Client: The target is hydrogenase maturation factor HypA from Bacillota: MHELSLTEKILRLVLEQAGNHKAAKITRIKLVIGDLSGIIPACVEQYFGLIAAGTIAAGAKLEFQRSKAELYCPVCEESFEKRPADFNCPRCGSLAQLTESGRECFVESIEVD

The starting nanobody is: EVQLVESGGGLVQPGGSLRLSCAASGFSFKFYTMSWVRQAPGKGLEWVATISRDGSSIDYVDSVKGRFTISRDNAKKSLYLQMNSLRAEDTAVYYCAAKLPFPILEDDRLEYRGQGTLVTVSS

The two are predicted to dock like this:
């Protein structure tokens, strides 16, 4: 289960960070999920609810922010947001290239008591 | 293609000032922790300064505290280093570097680094 393994890593990361700050409870976890990561936020939220039980992260609210996929047009030398199933520059029509934007998956921050 | 391009290096006398810039493209600059690292002639890399994605957390190596100021402009995808009261020991190639703070995916653990800009402090 890809999302389960990822969710286990998220839990480990946030528990480690909360422990470094001697926090008693994690109340909110802000996550950035890239458009191109293949990760489904609803699955992560469901798995987190199950595996966080009995930890200081139990009941924490997961908040998801998109990292948007972007294309780079080598003719126009500029980037733009990728639309689904569309790899063409909206200005000139040339085939554009994916950038590294939209591939990220990381914990942005946690909120603690 | 990810690019980090440093500029602003040059020759300066002790006590002088320089401002380094780093222009970023090809990735989501605003999500990255940015750093300056330097390499003196014949030496290894030394971390100089780090700035968090929103600028709220800044750290410096002790030898530059009070003399150097790191800053960023996320709208311009740019990182800066204002270097004042320069000393001969600050002579180095300065690199800008980008890394995500708490990556979950293996590919997100990669650090991006530029080609560097040479700073020479000499009388």
């Amino acid at each position: 289960m890809h999302e389960l393994s990822l969710t286990e890593k998220i839990l480990r990361l946030v528990l480690e960070q909360a422990g470094n700050h001697k926090a008693a409870k994690i109340t909110r976890i802000k996550l950035v999920i890239g458009d191109l990561s293949g990760i489904i936020p609803a699955c992560v939220e469901q798995y987190f609810g199950l595996i966080a039980a009995g930890t200081i992260a139990a009941g924490a609210k997961l908040e998801f922010q998109r990292s948007k996929a972007e294309l780079y047009c080598p003719v126009c030398e500029e980037s733009f947001e990728k639309r689904p199933a569309d790899f063409n520059c909206p200005r000139c029509g040339s085939l554009a290239q994916l950038t590294e934007s939209g591939r990220e998956c990381f914990v942005e921050s946690i909120e603690v008591d | 293609e990810v690019q980090l391009v440093e500029s602003g290096g040059g020759l300066v006398q002790p006590g002088g000032s320089l401002r380094l810039s780093c222009a970023a493209s090809g990735f989501s600059f605003k999500f990255y922790t940015m750093s300056w690292v330097r390499q003196a002639p014949g030496k290894g890399l030394e971390w100089v300064a780090t700035i968090s994605r929103d600028g709220s957390s800044i750290d410096y190596v002790d030898s530059v505290k009070g003399r150097f100021t790191i800053s960023r402009d996320n709208a311009k995808k740019s990182l800066y280093l204002q270097m004042n009261s320069l000393r001969a020991e600050d002579t180095a190639v300065y690199y800008c570097a980008a890394k995500l703070p708490f990556p979950i995916l293996e590919d997100d653990r990669l650090e991006y680094r530029g080609q560097g800009t040479l700073v020479t402090v000499s009388s």

Consultant: All structures and binding changes discussed here are computed by a structure prediction model, not measured.

Client: The first step is p.Tyr112Asp in CDR3, numbering each chain sequentially. What happens?

Consultant: The variant is predicted to bind more weakly, so the starting design remains the incumbent. Binder Tyr112 only grazes target Glu100. Aspartate might repel that glutamate, but the variant cannot be placed reliably, so this is conjecture.

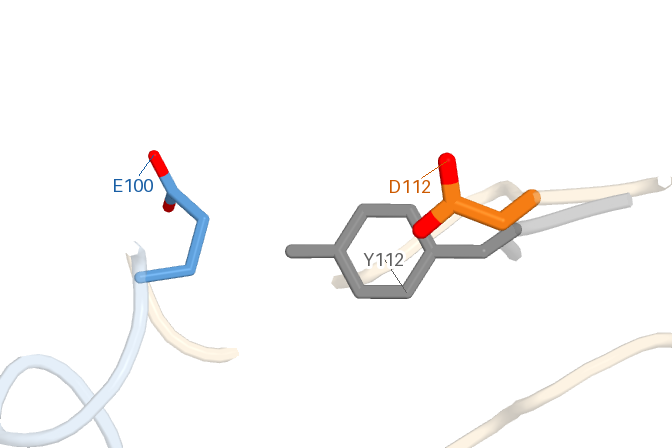
p.Tyr112Asp laid onto the earlier pose near target Glu100, with the old side chain gray, the new one orange and target residues blue. Each close-up shows one of several predicted models, with close polar atoms joined by dashes; the discussion ignores those that don't recur across predictions.

Client: What about p.Ile104Trp, also in CDR3?

Consultant: It is expected to hurt binding and is dropped. Binder Ile104 nestles against target helix residues Leu6, Lys9 and Ile10 and strand residues Cys105 to Val107, with a backbone hydrogen bond to Cys105. The tryptophan variant has no dependable pose; its double ring is probably too bulky here.

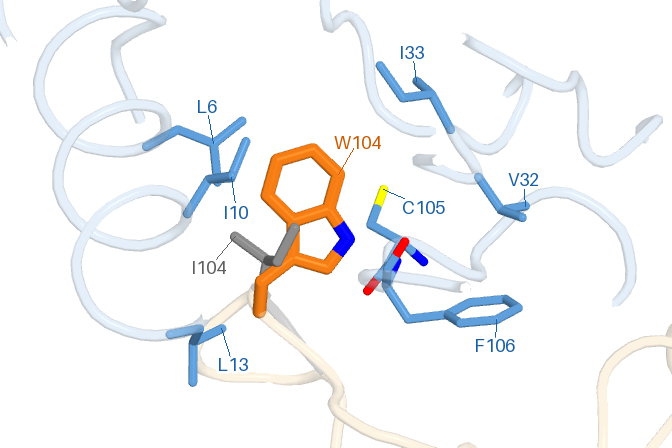
p.Ile104Trp among target Leu6, Ile10, Leu13, Cys105 and Phe106.

Client: And p.Pro101Glu in the same loop?

Consultant: This is predicted to bind far more tightly and becomes the incumbent. Binder Pro101 has no lasting contact, and Glu101 merely brushes target Phe106 and Val107. Elsewhere, the backbone of binder Ser28 gains hydrogen bonds to target Ser101 and Glu104, and binder Tyr32 settles against that glutamate, although binder Ile104 loses target Lys9. Direct contacts explain little; removing proline may let the loop sit better.

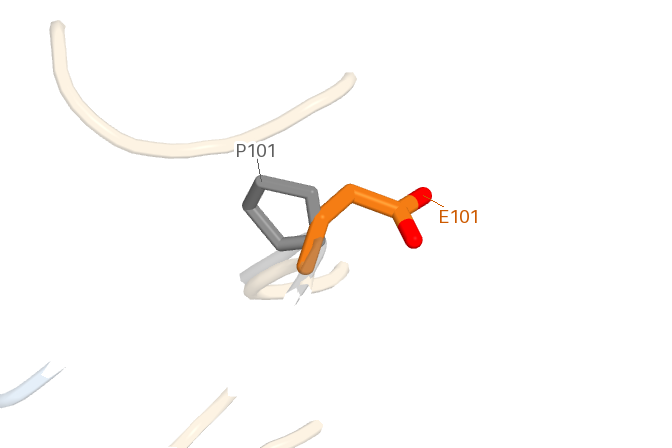
p.Pro101Glu, with no target residue close enough to draw.

Client: How does p.Leu100Arg/p.Glu101Pro/p.Asp107Glu, all in CDR3, compare?

Consultant: The predicted effect is strongly negative, so the incumbent stands. Binder Leu100 rests against target Glu104 and Phe106, whereas arginine keeps only Phe106. The restored proline meets target Phe106 and Glu108, and binder position 107 stays unengaged. The two contacts just gained with target Glu104 disappear, which casts suspicion on proline without isolating it.

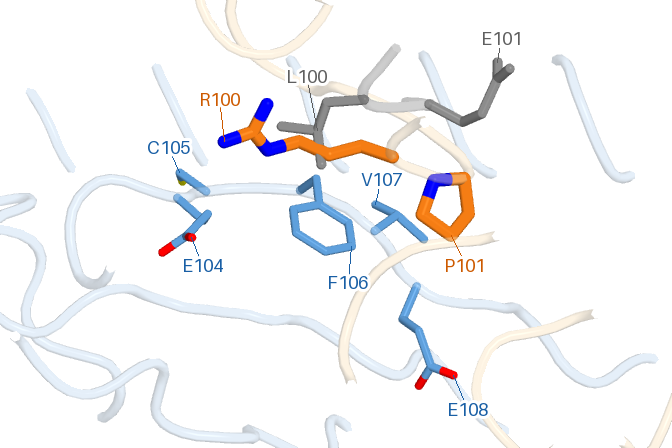
p.Leu100Arg/p.Glu101Pro beside target Glu104 through Glu108.

Client: What does p.Phe102Asn do in CDR3?

Consultant: Predicted binding is essentially unchanged, and the mutation is not kept. Binder Phe102 leans on target Gln17, while asparagine hydrogen-bonds to it and lies against target Val107. Both pair their backbone with that valine, which may matter more than the ring.

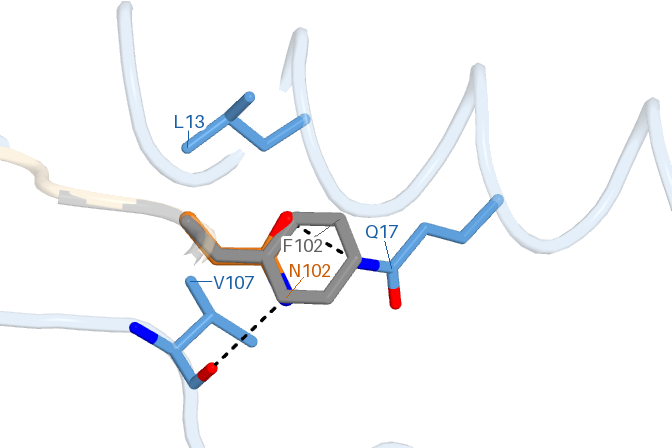
p.Phe102Asn with target Leu13, Gln17 and Val107.

Client: And p.Ser28Arg in CDR1?

Consultant: It is predicted to diminish binding sharply and is discarded. Binder Ser28 hydrogen-bonds to target Ser101 and Glu104 through both side chain and backbone, whereas arginine only skims the surface. Binder Val2 and Gly26 also lose target Glu100. Despite new contacts around target Glu108, the long side chain seems to dislodge this region from the target loop.

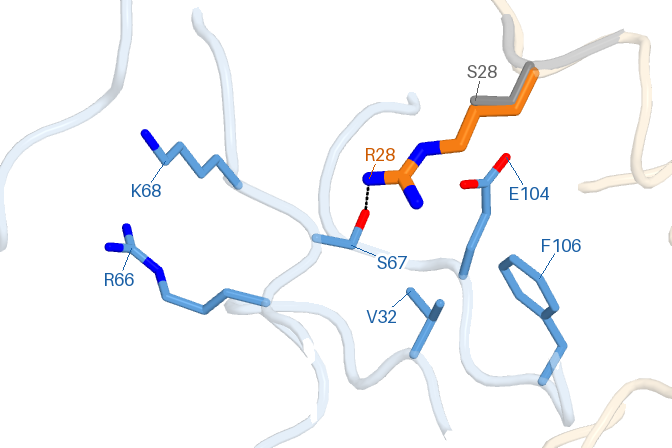
p.Ser28Arg, with the old binder laid onto the new pose, near target Val32, Ser67, Glu104 and Phe106.

Client: What about p.Phe31Leu, further along CDR1?

Consultant: That variant is predicted to bind more weakly, so phenylalanine stays. Its ring covers target Val32, Ser67 and Phe106, while leucine reaches Glu104 and Phe106. Binder Ser28 loses its hydrogen bonds to target Glu104, though binder Tyr32 gains one. Leucine may disturb this polar network while offering no bonding group of its own.

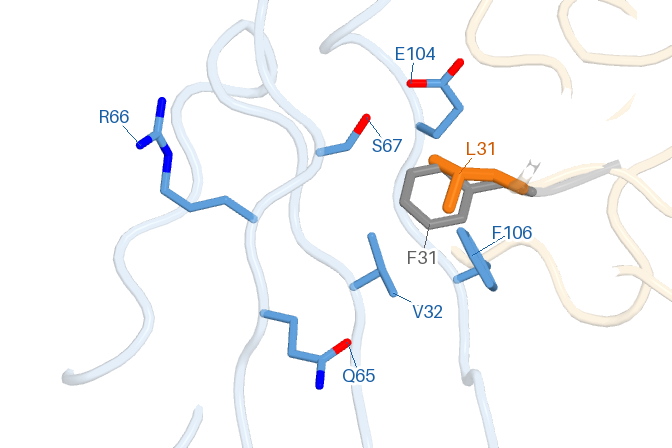
p.Phe31Leu with target Val32, Ser67, Glu104 and Phe106.

Client: How does p.Ser28Asp fare?

Consultant: It is expected to hurt binding and is set aside. Aspartate keeps the backbone bonds to target Ser101 and Glu104, but its side chain bonds to target Ser67 instead. It also puts negative charge near target Glu104, and that repulsion plausibly outweighs the contacts gained by its neighbours.

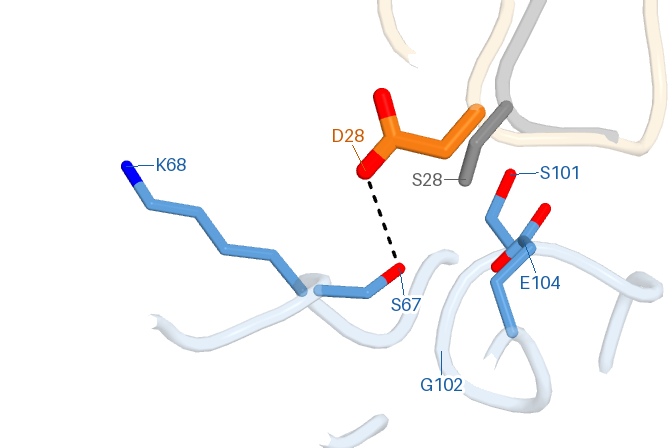
p.Ser28Asp near target Ser67, Ser101 and Glu104.

Client: What comes of p.Phe31Tyr/p.Ile104Leu/p.Arg109Pro, spanning CDR1 and CDR3?

Consultant: The predicted effect is neutral, and the incumbent holds. Tyrosine keeps the ring contacts and adds a hydrogen bond to the backbone of target Arg66. Leucine fills much the same hydrophobic site as isoleucine, and proline gives up a glancing contact with target Glu100. Binder Arg53 loses its salt bridge to target Glu108, so gains and losses may cancel.

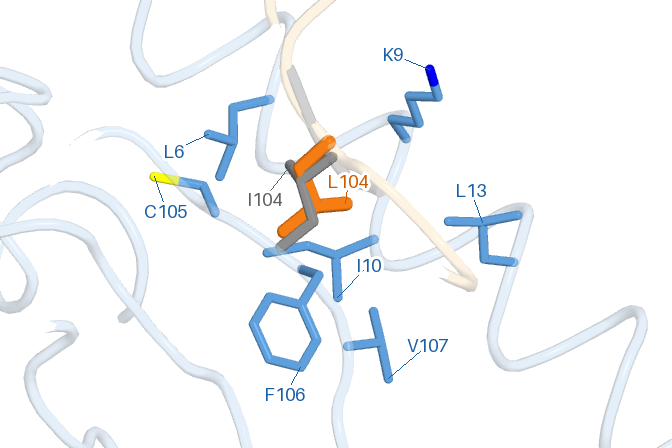
p.Ile104Leu among target Leu6, Lys9, Ile10 and Cys105 through Val107.

Client: And p.Phe31Leu/p.Leu100Gln/p.Phe102Asn, in those same loops?

Consultant: This combination is predicted to bind far more weakly and is dropped. Binder Leu31 again misses target Val32 and Ser67, binder Gln100 loses target Glu104, and binder Asn102 bonds to target Gln17. The salt bridge from binder Lys77 to target Glu70 also goes. Leu31 is unfavorable alone, and glutamine may add to the cost.

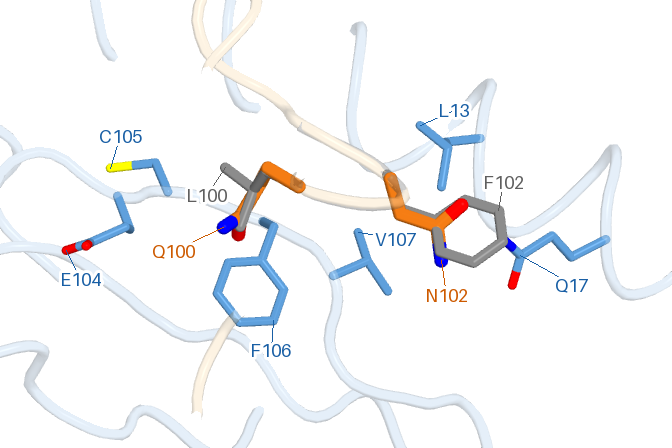
p.Leu100Gln/p.Phe102Asn with target Gln17, Glu104, Phe106 and Val107.

Client: What happens with p.Gly26Pro in CDR1?

Consultant: The predicted effect is strongly negative, so glycine stays. Binder Gly26 forms a backbone-to-backbone hydrogen bond with target Glu100, while proline instead rests on target Thr99. Proline has no amide hydrogen and restricts backbone shape, either of which could break that bond. Binder Arg53 also loses its salt bridge.

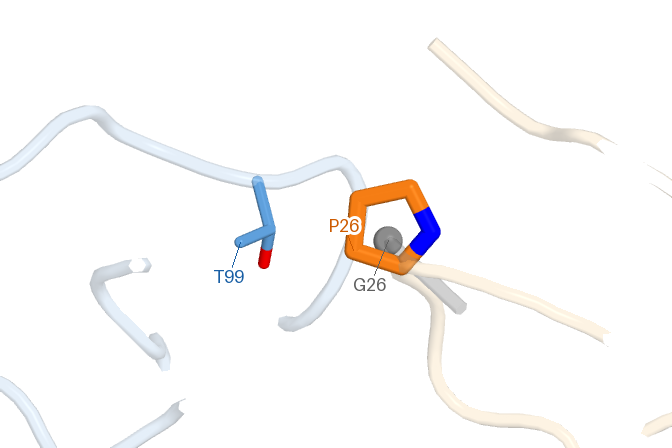
p.Gly26Pro beside target Thr99.

Client: What about p.Phe31Asn?

Consultant: It is predicted to boost binding, and it joins Glu101 in the incumbent. Asparagine gives up target Val32 but still touches Phe106, and it hydrogen-bonds to target Ser67 and Glu104. Unlike leucine, its amide can satisfy these polar neighbours, apparently outweighing the contacts with that glutamate lost by binder Tyr32 and the Ser28 backbone.

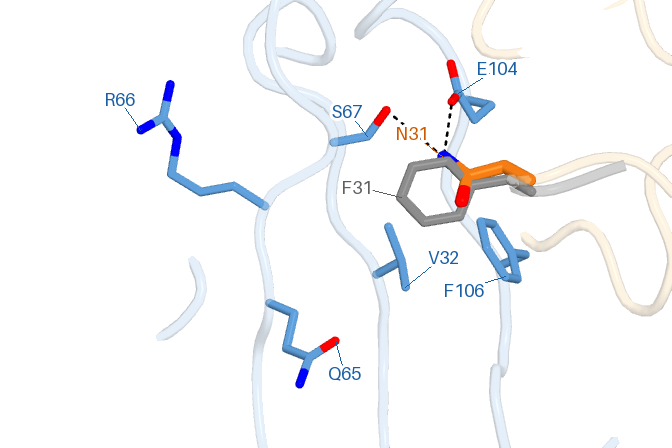
p.Phe31Asn with target Val32, Ser67, Glu104 and Phe106.

Client: How does p.Phe102Asn behave on this background?

Consultant: Predicted binding again stays level, so the incumbent is unchanged. Asparagine keeps the backbone pairing and packing with target Val107 and adds a hydrogen bond to its backbone, but loses target Gln17. It looks like an even trade.

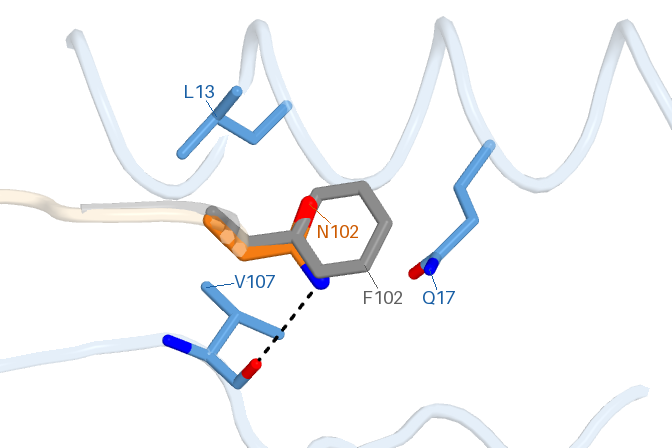
p.Phe102Asn beside target Leu13, Gln17 and Val107.

Client: And p.Ile58Gly/p.Phe102Asn/p.Asp108Gln, across CDR2 and CDR3?

Consultant: Together they are expected to help binding, and all three enter the incumbent. Binder Asn102 hydrogen-bonds to target Gln17 and Val107. Binder Gln108 bonds to the backbone of target Cys105, where the previous incumbent's aspartate has no stable contact. Binder position 58 stays off the interface. Since Asn102 alone is neutral, the other mutations probably contribute, but neither is isolated.

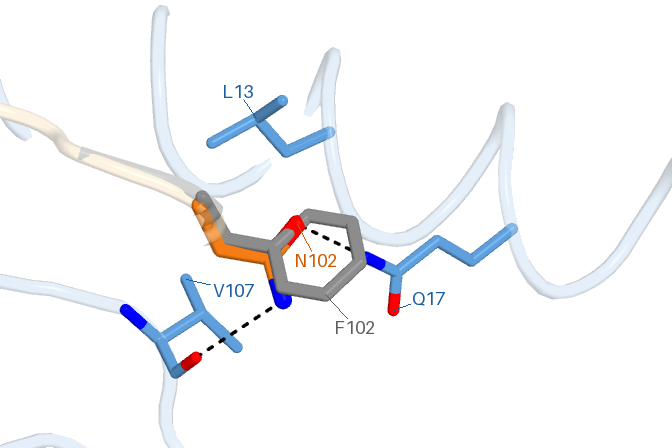
p.Phe102Asn shown with target Leu13, Gln17 and Val107.

Client: What does p.Ser28Thr/p.Asn31Gly/p.Tyr112Arg do?

Consultant: It is predicted to diminish binding greatly and is not kept. Threonine retains hydrogen bonds to target Ser67 and Glu104, but glycine forfeits asparagine's bonds to both and scarcely reaches target Phe106. Arginine gains salt bridges to target Glu100 and Glu104, yet the combination still suffers. Losing the asparagine is a plausible cause, though the effects cannot be separated.

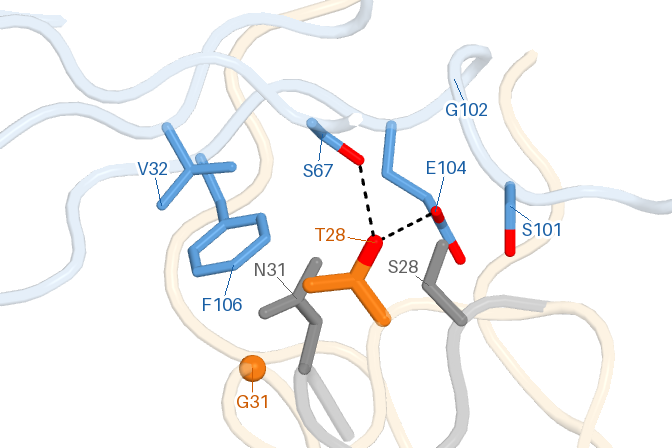
p.Ser28Thr/p.Asn31Gly near target Ser67, Ser101, Glu104 and Phe106.

Client: And p.Tyr32Asp/p.Arg53Ala/p.Glu106Asp, one in each CDR?

Consultant: This variant is predicted to bind much more weakly, leaving the incumbent in place. Binder Arg53 lies against target Phe106 and forms a salt bridge with target Glu108, which alanine cannot do. Binder Tyr32 lightly touches target Glu104, where aspartate could be repelled, and binder Glu106 has no regular partner. With no trustworthy pose for the variant, these explanations are tentative.

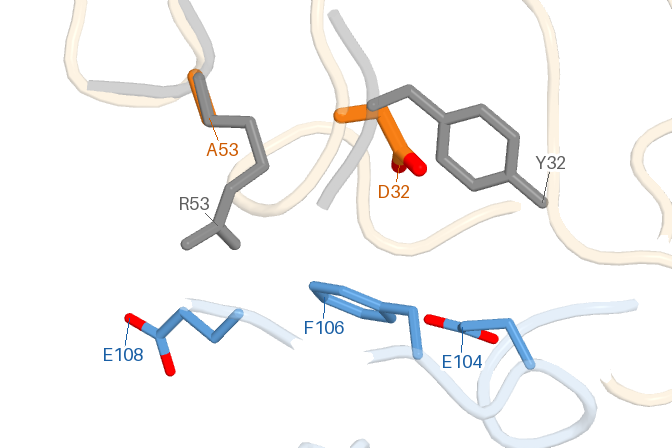
p.Tyr32Asp/p.Arg53Ala laid onto the earlier pose, with target Glu104, Phe106 and Glu108.

Client: Which design ranks highest overall?

Consultant: The one carrying p.Phe31Asn/p.Ile58Gly/p.Pro101Glu/p.Phe102Asn/p.Asp108Gln. It is predicted to bind far more tightly than the start, with a confidently modelled interface. Its sequence is: EVQLVESGGGLVQPGGSLRLSCAASGFSFKNYTMSWVRQAPGKGLEWVATISRDGSSGDYVDSVKGRFTISRDNAKKSLYLQMNSLRAEDTAVYYCAAKLENPILEDQRLEYRGQGTLVTVSS

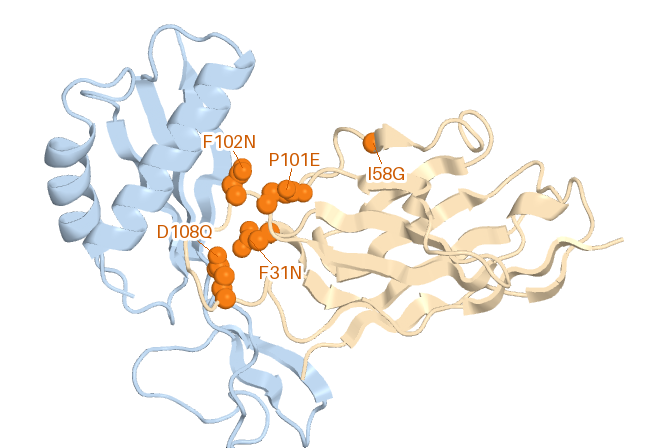
The whole final complex, with the target pale blue, the binder pale orange and side chains that differ from the start as orange spheres.

Client: So what does this target want from a binder?

Consultant: The predictions favor a CDR3 whose backbone, at positions 102 and 104, pairs with target Val107 and Cys105. Aliphatic binder residues Leu100, Ile104 and Leu105 supply the packing, with the latter two reaching the target helix. Binder position 102 accepts phenylalanine or asparagine, and 101 does much better with glutamate than proline.

In CDR1, they favor glycine at 26 for backbone bonding to target Glu100, and small, neutral hydrogen-bonding side chains, Ser28 and Asn31, facing target Ser67 and Glu104. Binder Arg53 and framework Lys77 offer positive charges to target Glu108 and Glu70.

On the binder, they disfavor proline at 26, arginine or aspartate at 28, leucine at 31, tryptophan at 104 and aspartate at 112. Replacing Leu100 or Arg53 also looks risky, though that evidence comes only from combined mutations.